# Designing a minibinder for TnpV

The target is the TnpV protein from Peptoniphilaceae.

Target sequence: MTVKVMDNKQYQKINGYWIPETKIESEQRPIRKYGHMRWKYLRESEKLSDMELLSELEITGQLMNYLADIEEEAEKIKDSRSAMMKERKIDSSLQKSNYQAYLQGVLQIEMELEEVILNTIVYA

Starting binder: SDIEEEIEEILEVVFRVVRKILIKNGHNPEYVLKFLEKNREKIKRFIKILLIAGMSEEKVREKLIEYLLRQFEKEVEEEEEEQ

In silico complex, binder last:
């Protein structure tokens, strides 16, 4: 296993000791934009079900793993960007022949991905 | 083609489930149908994106059913506040 490289389920060296995968799994699963947005949404929600979910996650110590799951789910949707660009023929040929159409196509895809992520994952 | 047929199949199931739930909960069937039709193209777009992202058909249905029920509730609340 690698020592300093964050391969998937690796150990992290802290103060000369190797921390087991179970204890550092949440540290190797980054919580970025969408995980933080989900956390903020849950903290601010007035819906009883959201309040109960947040309380259960906090009490069981599962909050960071949950938010990492949210981030990974959002990232999988973001990963469809290149397939969507290919399907819509937003490629280097378009970039050369009509740069404005290329930029608008990329922007439109990014807006659509954001909309799906927010409405089906972050604010679910 | 094949993905378009899959999108339509998923859409039909999602709309059928949402319609049944909303009517069972006492909402006007004509209003529910109008709500579903105005969201049709957006939901098809969401289905396509989620399928391209590799999400299973079952999970796509679950997420969109939840989304539509939540969106319907927000619309009803907004109309009540405007009156």
């Amino acid at each position: 296993m690698t020592v300093k490289v964050m391969d998937n389920k690796q150990y992290q060296k802290i103060n000369g000791y190797w921390i087991p995968e179970t204890k550092i799994e949440s540290e190797q699963r980054p919580i970025r934009k969408y995980g933080h947005m989900r956390w903020k949404y849950l903290r601010e929600s007035e819906k009883l079900s959201d309040m109960e979910l947040l309380s259960e996650l906090e009490i069981t110590g599962q909050l960071m793993n949950y938010l990492a799951d949210i981030e990974e789910e959002a990232e999988k949707i973001k990963d469809s960007r290149s397939a969507m660009m290919k399907e819509r023929k937003i490629d280097s040929s378009l970039q050369k022949s009509n740069y404005q159409a290329y930029l608008q196509g990329v922007l439109q895809i990014e807006m659509e991905l954001e909309e799906v992520i927010l409405n089906t994952i972050v604010y679910a | 083609s094949d993905i378009e047929e899959e999108i339509e199949e998923i859409l039909e199931v999602v709309f059928r489930v949402v319609r049944k739930i909303l009517i069972k909960n006492g909402h006007n069937p004509e209003y529910v149908l109008k709500f579903l039709e105005k969201n049709r193209e957006k939901i098809k777009r969401f289905i396509k994106i989620l399928l391209i992202a590799g999400m299973s058909e079952e999970k796509v249905r679950e997420k969109l059913i939840e989304y539509l029920l939540r969106q319907f509730e927000k619309e009803v609340e907004e109309e009540e506040e405007e009156q």

All structures and changes in binding described here are computed predictions, not measurements.

## Helix 2 and its neighbors

Trial 1 mutates the binder's arginine 45 to tyrosine, isoleucine 49 to asparagine, isoleucine 52 to glutamine and glutamate 66 to glutamine. The modelled interface deteriorates sharply, with no reliable pose. Likely costs are Arg45's salt bridge to the target's Glu115 and putting polar Asn49 against its greasy Met84 and Val116.

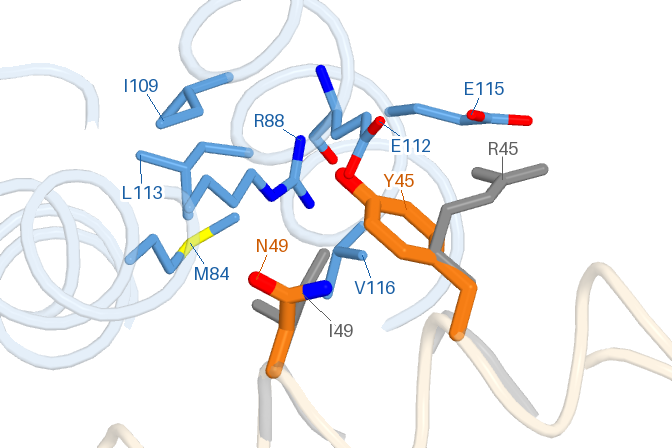
Binder Asn49 and Tyr45, overlaid on the earlier pose near target Met84, Glu115 and Val116, with old side chains gray, new ones orange and target residues blue. The close-ups each come from a single predicted structure, whose polar contacts are dashed; the text follows the consensus of the predictions, so the two can differ.

Trial 2 tries isoleucine 49 to valine, leucine 50 to phenylalanine, glutamate 57 to proline and tyrosine 67 to methionine. It is a poorer predicted binder. Phe50 and Met67 reach the target's Thr120, but binder Lys63 loses its hold there, suggesting that one contact displaces another.

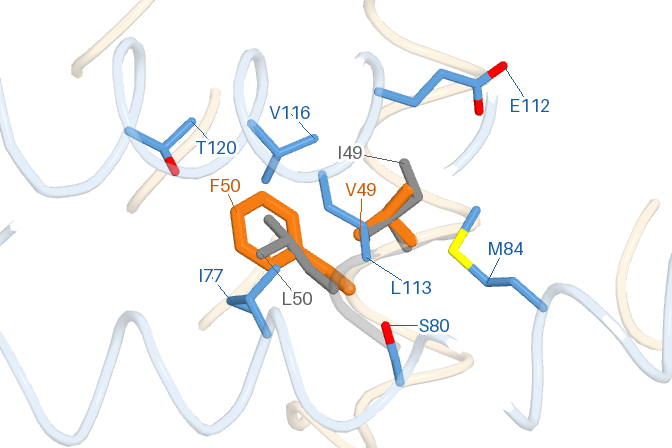
Binder Val49 and Phe50 near target Ile77, Met84, Val116 and Thr120.

Trial 3 changes isoleucine 49 to leucine, leucine 50 to glutamine, isoleucine 52 to glycine and arginine 70 to proline. It underperforms badly in silico and finds no dependable pose. Leu50 had covered the target's hydrophobic Ile77 and Val116, an unlikely home for glutamine; glycine and proline may also weaken the helices.

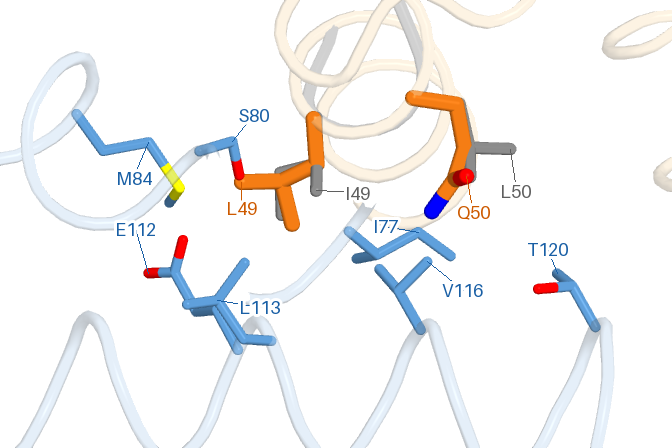
Binder Leu49 and Gln50, overlaid on the earlier pose near target Ile77, Met84 and Val116.

Trial 4 combines phenylalanine 46 to threonine, isoleucine 49 to valine, lysine 63 to glutamine and leucine 64 to tyrosine. Predicted affinity falls steeply, and the pose is uncertain. Threonine probably cannot replace a ring spanning the target's Glu115, Val116 and Asn119, and glutamine cannot form a salt bridge with its Glu73.

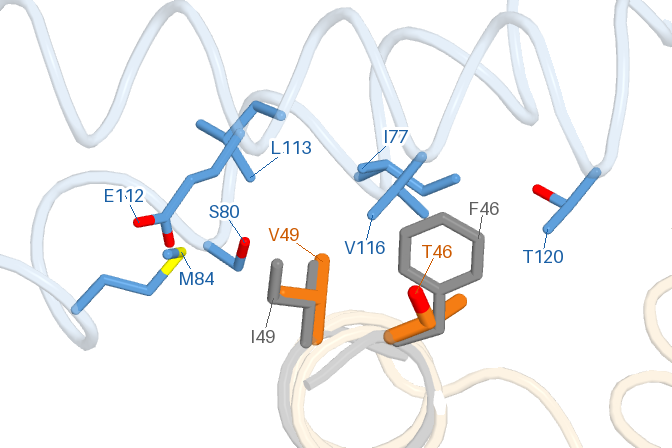
Binder Val49 and Thr46 near target Met84, Val116 and Thr120.

Trial 5 takes arginine 45 to asparagine, isoleucine 49 to valine, leucine 64 to tyrosine and arginine 70 to phenylalanine. The result is a much poorer predicted binder, with no convincing pose. Arg45's charge beside the target's Glu115 is gone, and Tyr64 may be too bulky where leucine only grazed target Thr120.

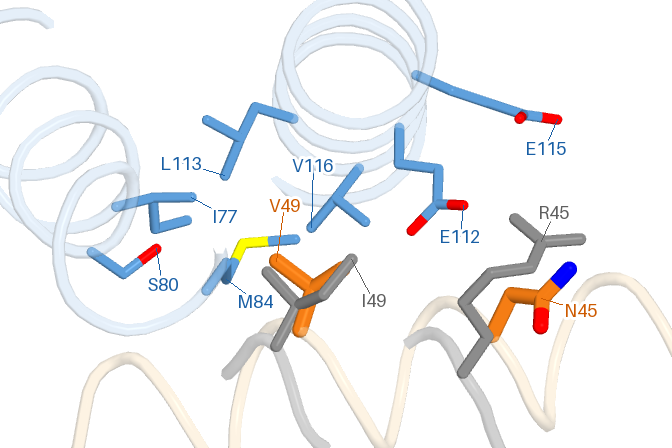
Binder Val49 and Asn45 near target Met84, Glu112 and Glu115.

## The loop and helix 3

Trial 6 brings isoleucine 49 to valine, methionine 55 to phenylalanine, lysine 63 to arginine and leucine 64 to isoleucine. The modelled interface improves, and this becomes the incumbent. Where Met55 merely brushed the target's Glu73, Phe55 lies against Glu73, Lys76 and Ile77, while binder Gly54 gains a backbone hydrogen bond to Lys76. Arg63 keeps the salt bridge to target Glu73 and extends to Ile121. Fuller packing plausibly explains the gain, though no single mutation can take the credit.

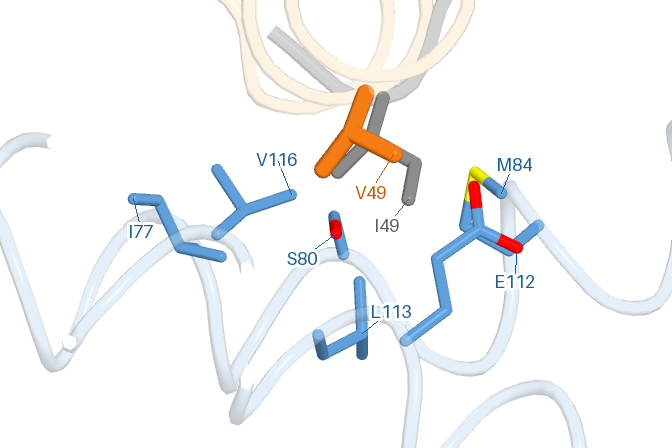
Binder Val49 near target Met84, Glu112 and Val116.

Trial 7 makes arginine 45 to tyrosine, arginine 63 to lysine, glutamate 66 to glutamine and tyrosine 67 to alanine. Together they are expected to reduce affinity. Lys63 still pairs with the target's Glu73 but leaves Thr120 and Ile121, and Ala67 gives up target Asn119. Tyr45's new hydrogen bonds to target Arg88 and Glu112 apparently cannot compensate.

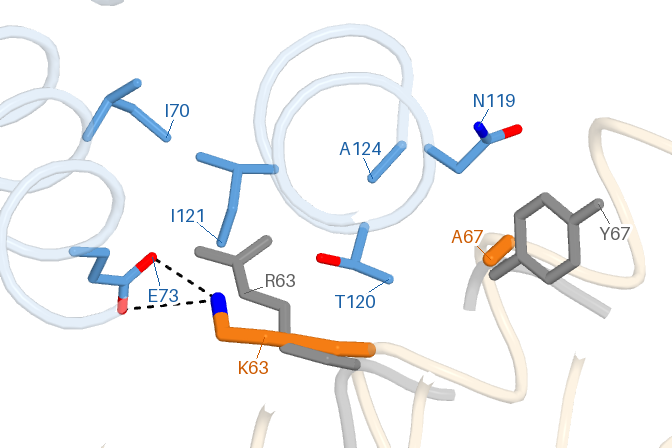
Binder Lys63 and Ala67 near target Glu73, Asn119, Thr120 and Ile121.

Trial 8 tests asparagine 28 to aspartate, lysine 59 to arginine, tyrosine 67 to phenylalanine and arginine 70 to asparagine. Predicted binding is about level, so the incumbent stays. Arg59 and Phe67 preserve contacts with the target's Glu73 and Asn119. Asn70 loses the salt bridge to target Asp50 but replaces repulsion from target Lys47 with a hydrogen bond, perhaps an even trade.

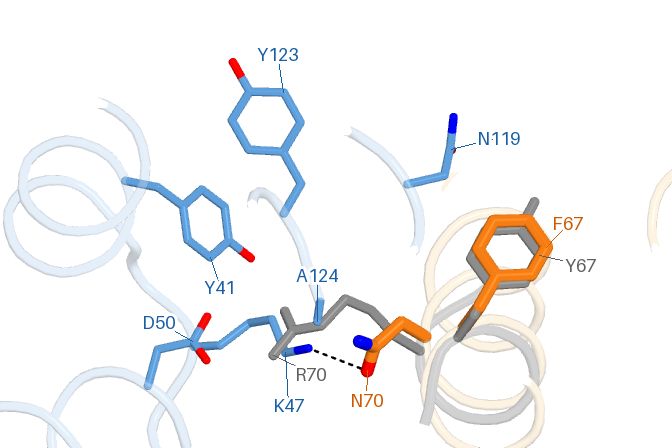
Binder Asn70 and Phe67 near target Lys47, Asp50 and Asn119.

Trial 9 introduces phenylalanine 46 to leucine, alanine 53 to glycine, phenylalanine 55 to leucine and arginine 63 to lysine. The modelled interface deteriorates severely, leaving no trustworthy pose. Every replacement is smaller, which probably thins the packing over the target's Ile77, Val116 and Thr120.

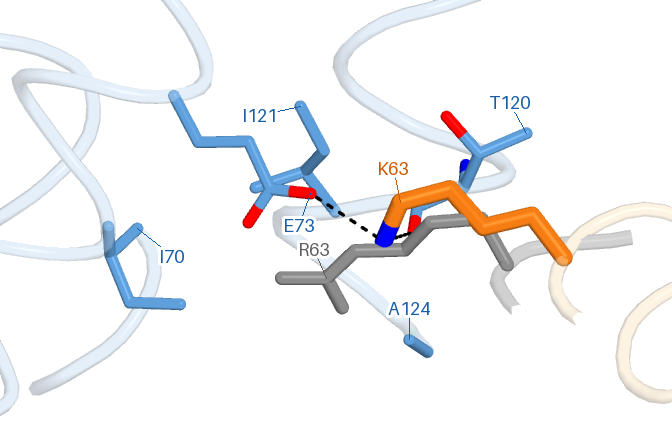
Binder Lys63 near target Glu73, Thr120 and Ile121.

Trial 10 mutates alanine 53 to arginine, lysine 59 to arginine, tyrosine 67 to phenylalanine and arginine 70 to glutamine. It falls far behind in silico, without a settled pose. Since Arg59 and Phe67 were tolerated in trial 8, suspicion falls mainly on Arg53, a long, charged side chain where alanine fitted against the target's Ile77.

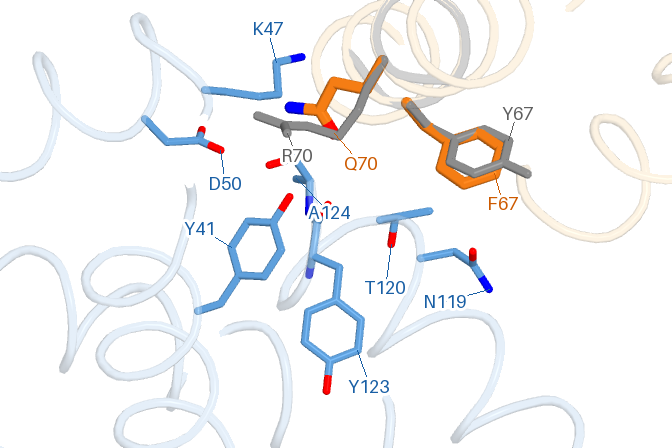
Binder Gln70 and Phe67, overlaid on the earlier pose near target Tyr41, Asp50 and Asn119.

## Around the target's Ile77 and Val116

Trial 11 changes leucine 50 to phenylalanine, isoleucine 52 to asparagine, alanine 53 to serine and tyrosine 67 to proline. The modelled interface deteriorates. Phe50 spreads onto the target's Thr120 and Ile121, and Ser53 hydrogen bonds to the target backbone. However, Asn52 loses target Met84, Gly54's hydrogen bond disappears, and proline may distort helix 3.

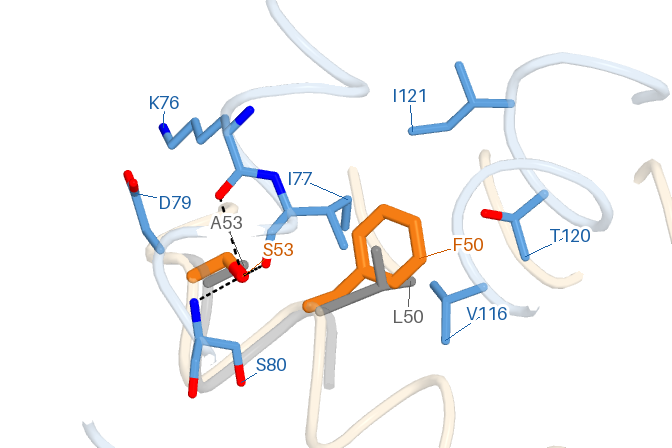
Binder Phe50 and Ser53 near target Lys76, Ile77, Ser80 and Val116.

Trial 12 combines arginine 45 to lysine, phenylalanine 46 to tyrosine, arginine 63 to glutamine and glutamate 73 to glutamine. A large drop in affinity is expected. Tyr46 adds hydrogen bonds to the target's Glu115 and Asn119, but the other mutations remove salt bridges to target Glu115, Glu73 and Lys47, probably the greater loss.

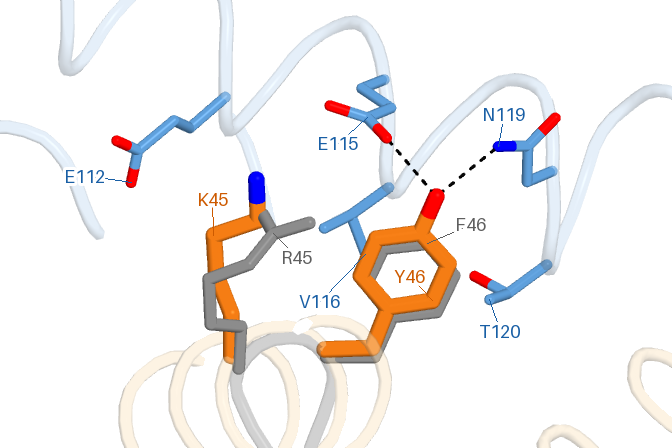
Binder Tyr46 and Lys45 near target Glu112, Glu115 and Asn119.

Trial 13 tries lysine 42 to alanine, alanine 53 to valine, phenylalanine 55 to tyrosine and glutamate 73 to histidine. This is a far poorer predicted binder. Tyr55 hydrogen bonds to the target's Glu73 but leaves Lys76 and Ile77, and His73 drops the salt bridge to target Lys47. Binder Leu50 also loses Ile77, perhaps because bulkier Val53 pushes the helix away.

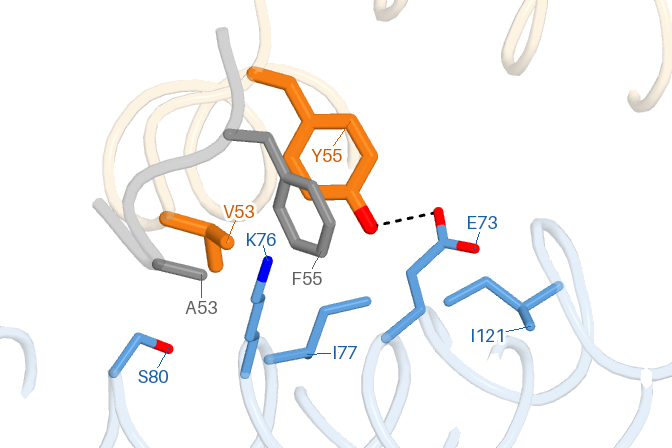
Binder Tyr55 and Val53 near target Glu73, Lys76 and Ile77.

## The charged edges and the target's C-terminus

Trial 14 takes arginine 45 to glycine, isoleucine 52 to lysine, lysine 59 to histidine and arginine 63 to glutamine. The modelled interface suffers heavily. Salt bridges to the target's Glu115 and Glu73 vanish, and Lys52 abandons target Ala83 and Met84, so charge pairing and packing seem to weaken together.

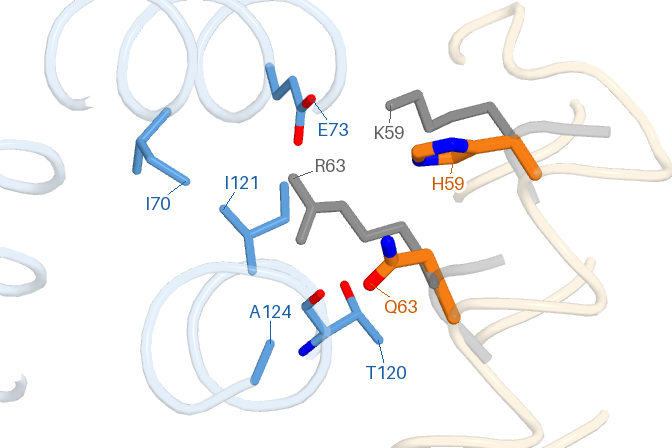
Binder Gln63 and His59 near target Glu73, Thr120 and Ala124.

Trial 15 tests histidine 27 to glutamate, asparagine 39 to methionine, tyrosine 67 to phenylalanine and arginine 70 to histidine. It roughly ties the incumbent in silico and is not kept. Glu27 and Met39 make no lasting target contact, and Phe67 retains target Asn119. His70 only skims the target, again suggesting that Arg70's bonds are dispensable.

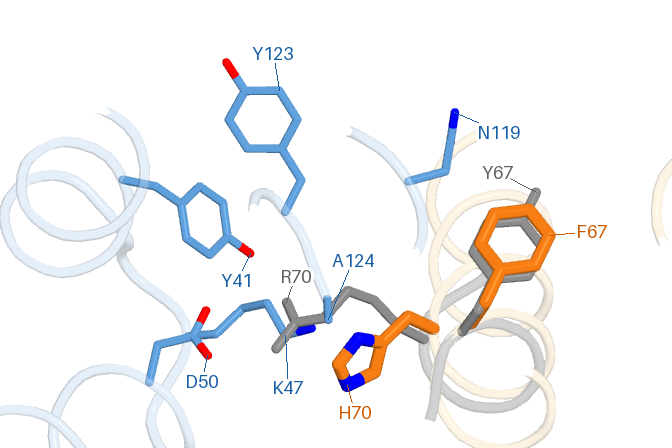
Binder His70 and Phe67 near target Lys47, Asn119, Tyr123 and Ala124.

Trial 16 makes arginine 45 to lysine, phenylalanine 46 to valine, isoleucine 52 to leucine and arginine 70 to lysine. These are expected to reduce affinity greatly. Lys70 keeps most of arginine's contacts, so the trouble probably lies in helix 2: Lys45 loses the target's Glu115, Val46 holds only Val116, and Leu52 only Met84.

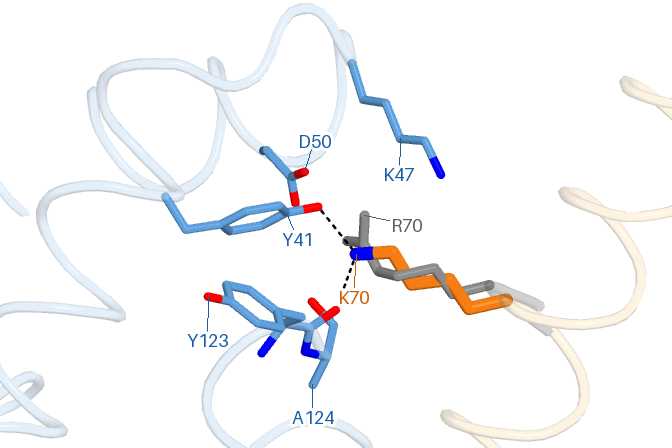
Binder Lys70 near target Tyr41, Lys47, Asp50 and Ala124.

Trial 17 brings asparagine 25 to lysine, lysine 59 to arginine, glutamate 66 to alanine and tyrosine 67 to phenylalanine. It outperforms the incumbent in silico and replaces it. The mutated positions keep essentially the same contacts, so these explain little. Binder Arg70 does gain packing against the target's Tyr41 and a hydrogen bond to the Tyr123 backbone, though it also nears the like-charged Arg38.

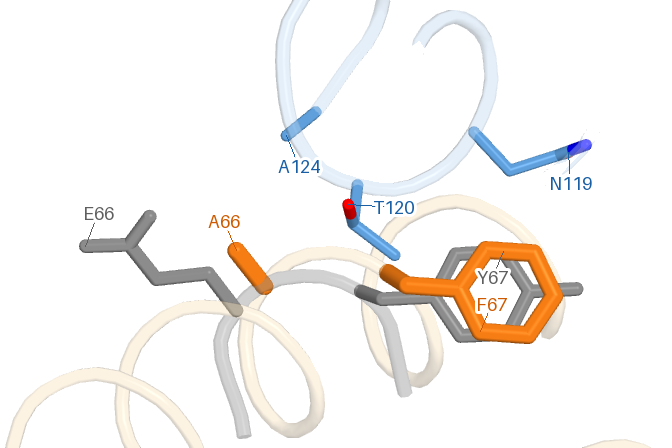
Binder Phe67 and Ala66 near target Asn119, Thr120 and Ala124.

Trial 18 changes arginine 45 to glycine, arginine 59 to histidine, isoleucine 64 to arginine and phenylalanine 67 to alanine. Predicted binding is much weaker. Arg64 hydrogen bonds to the target's Asn119 and Thr120, which apparently cannot offset the mutated arginines' lost salt bridges to target Glu112, Glu115 and Glu73, or the missing ring against Asn119.

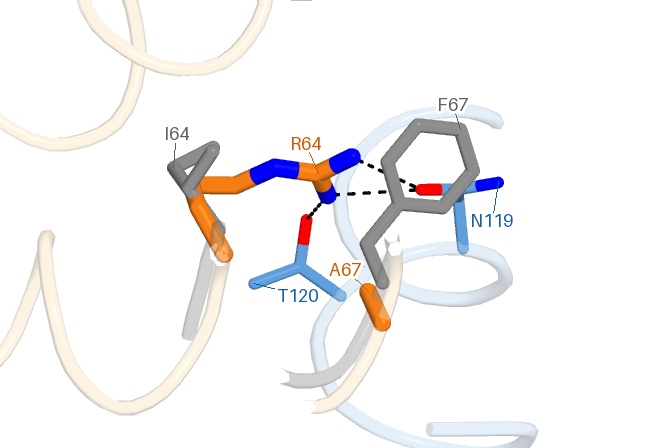
Binder Arg64 and Ala67 near target Asn119 and Thr120.

Trial 19 combines isoleucine 52 to asparagine, phenylalanine 55 to aspartate, arginine 70 to isoleucine and glutamate 77 to tyrosine. The modelled interface deteriorates greatly. Asp55 replaces a well-packed ring with a negative charge beside the target's Glu73, a likely repulsion. Asn52 loses steady contact, and Ile70 and Tyr77 give up salt bridges to target Asp50 and Lys47.

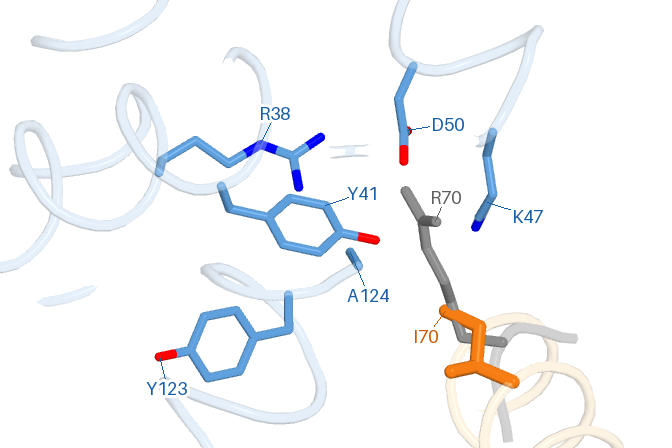
Binder Ile70 near target Tyr41, Asp50 and Ala124.

## The whole interface

The best design comes from trial 17 and carries the mutations of trial 6 too. It is a far better predicted binder than the start, with a confidently modelled interface.

Final binder: SDIEEEIEEILEVVFRVVRKILIKKGHNPEYVLKFLEKNREKIKRFIKVLLIAGFSEERVRERIIAFLLRQFEKEVEEEEEEQ

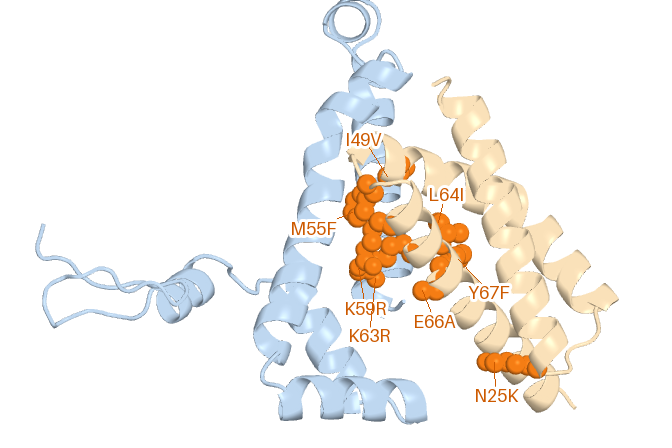
The final complex, with the target pale blue, the binder pale orange and side chains that differ from the start as orange spheres.

Because mutations came in groups, individual preferences remain inferences. The predictions favor a hydrophobic center, with binder Phe46, Val49, Leu50 and Ile52 covering the target's Ile77, Met84 and Val116. Position 53 appears to suit a small alanine, while phenylalanines at 55 and 67 rest against target Ile77 and Asn119, respectively.

Around that center, they favor complementary charges: binder Arg45 for target Glu112 and Glu115, Arg59 and Arg63 for target Glu73, and binder Glu73 and Glu77 for target Lys47. Position 70 looks more forgiving despite its extensive contacts.

The modelled results argue against shrinking Phe46, putting polar side chains in the center, crowding position 53, placing an acid at 55 or prolines within helices, and trading packing or salt bridges for extra hydrogen bonds.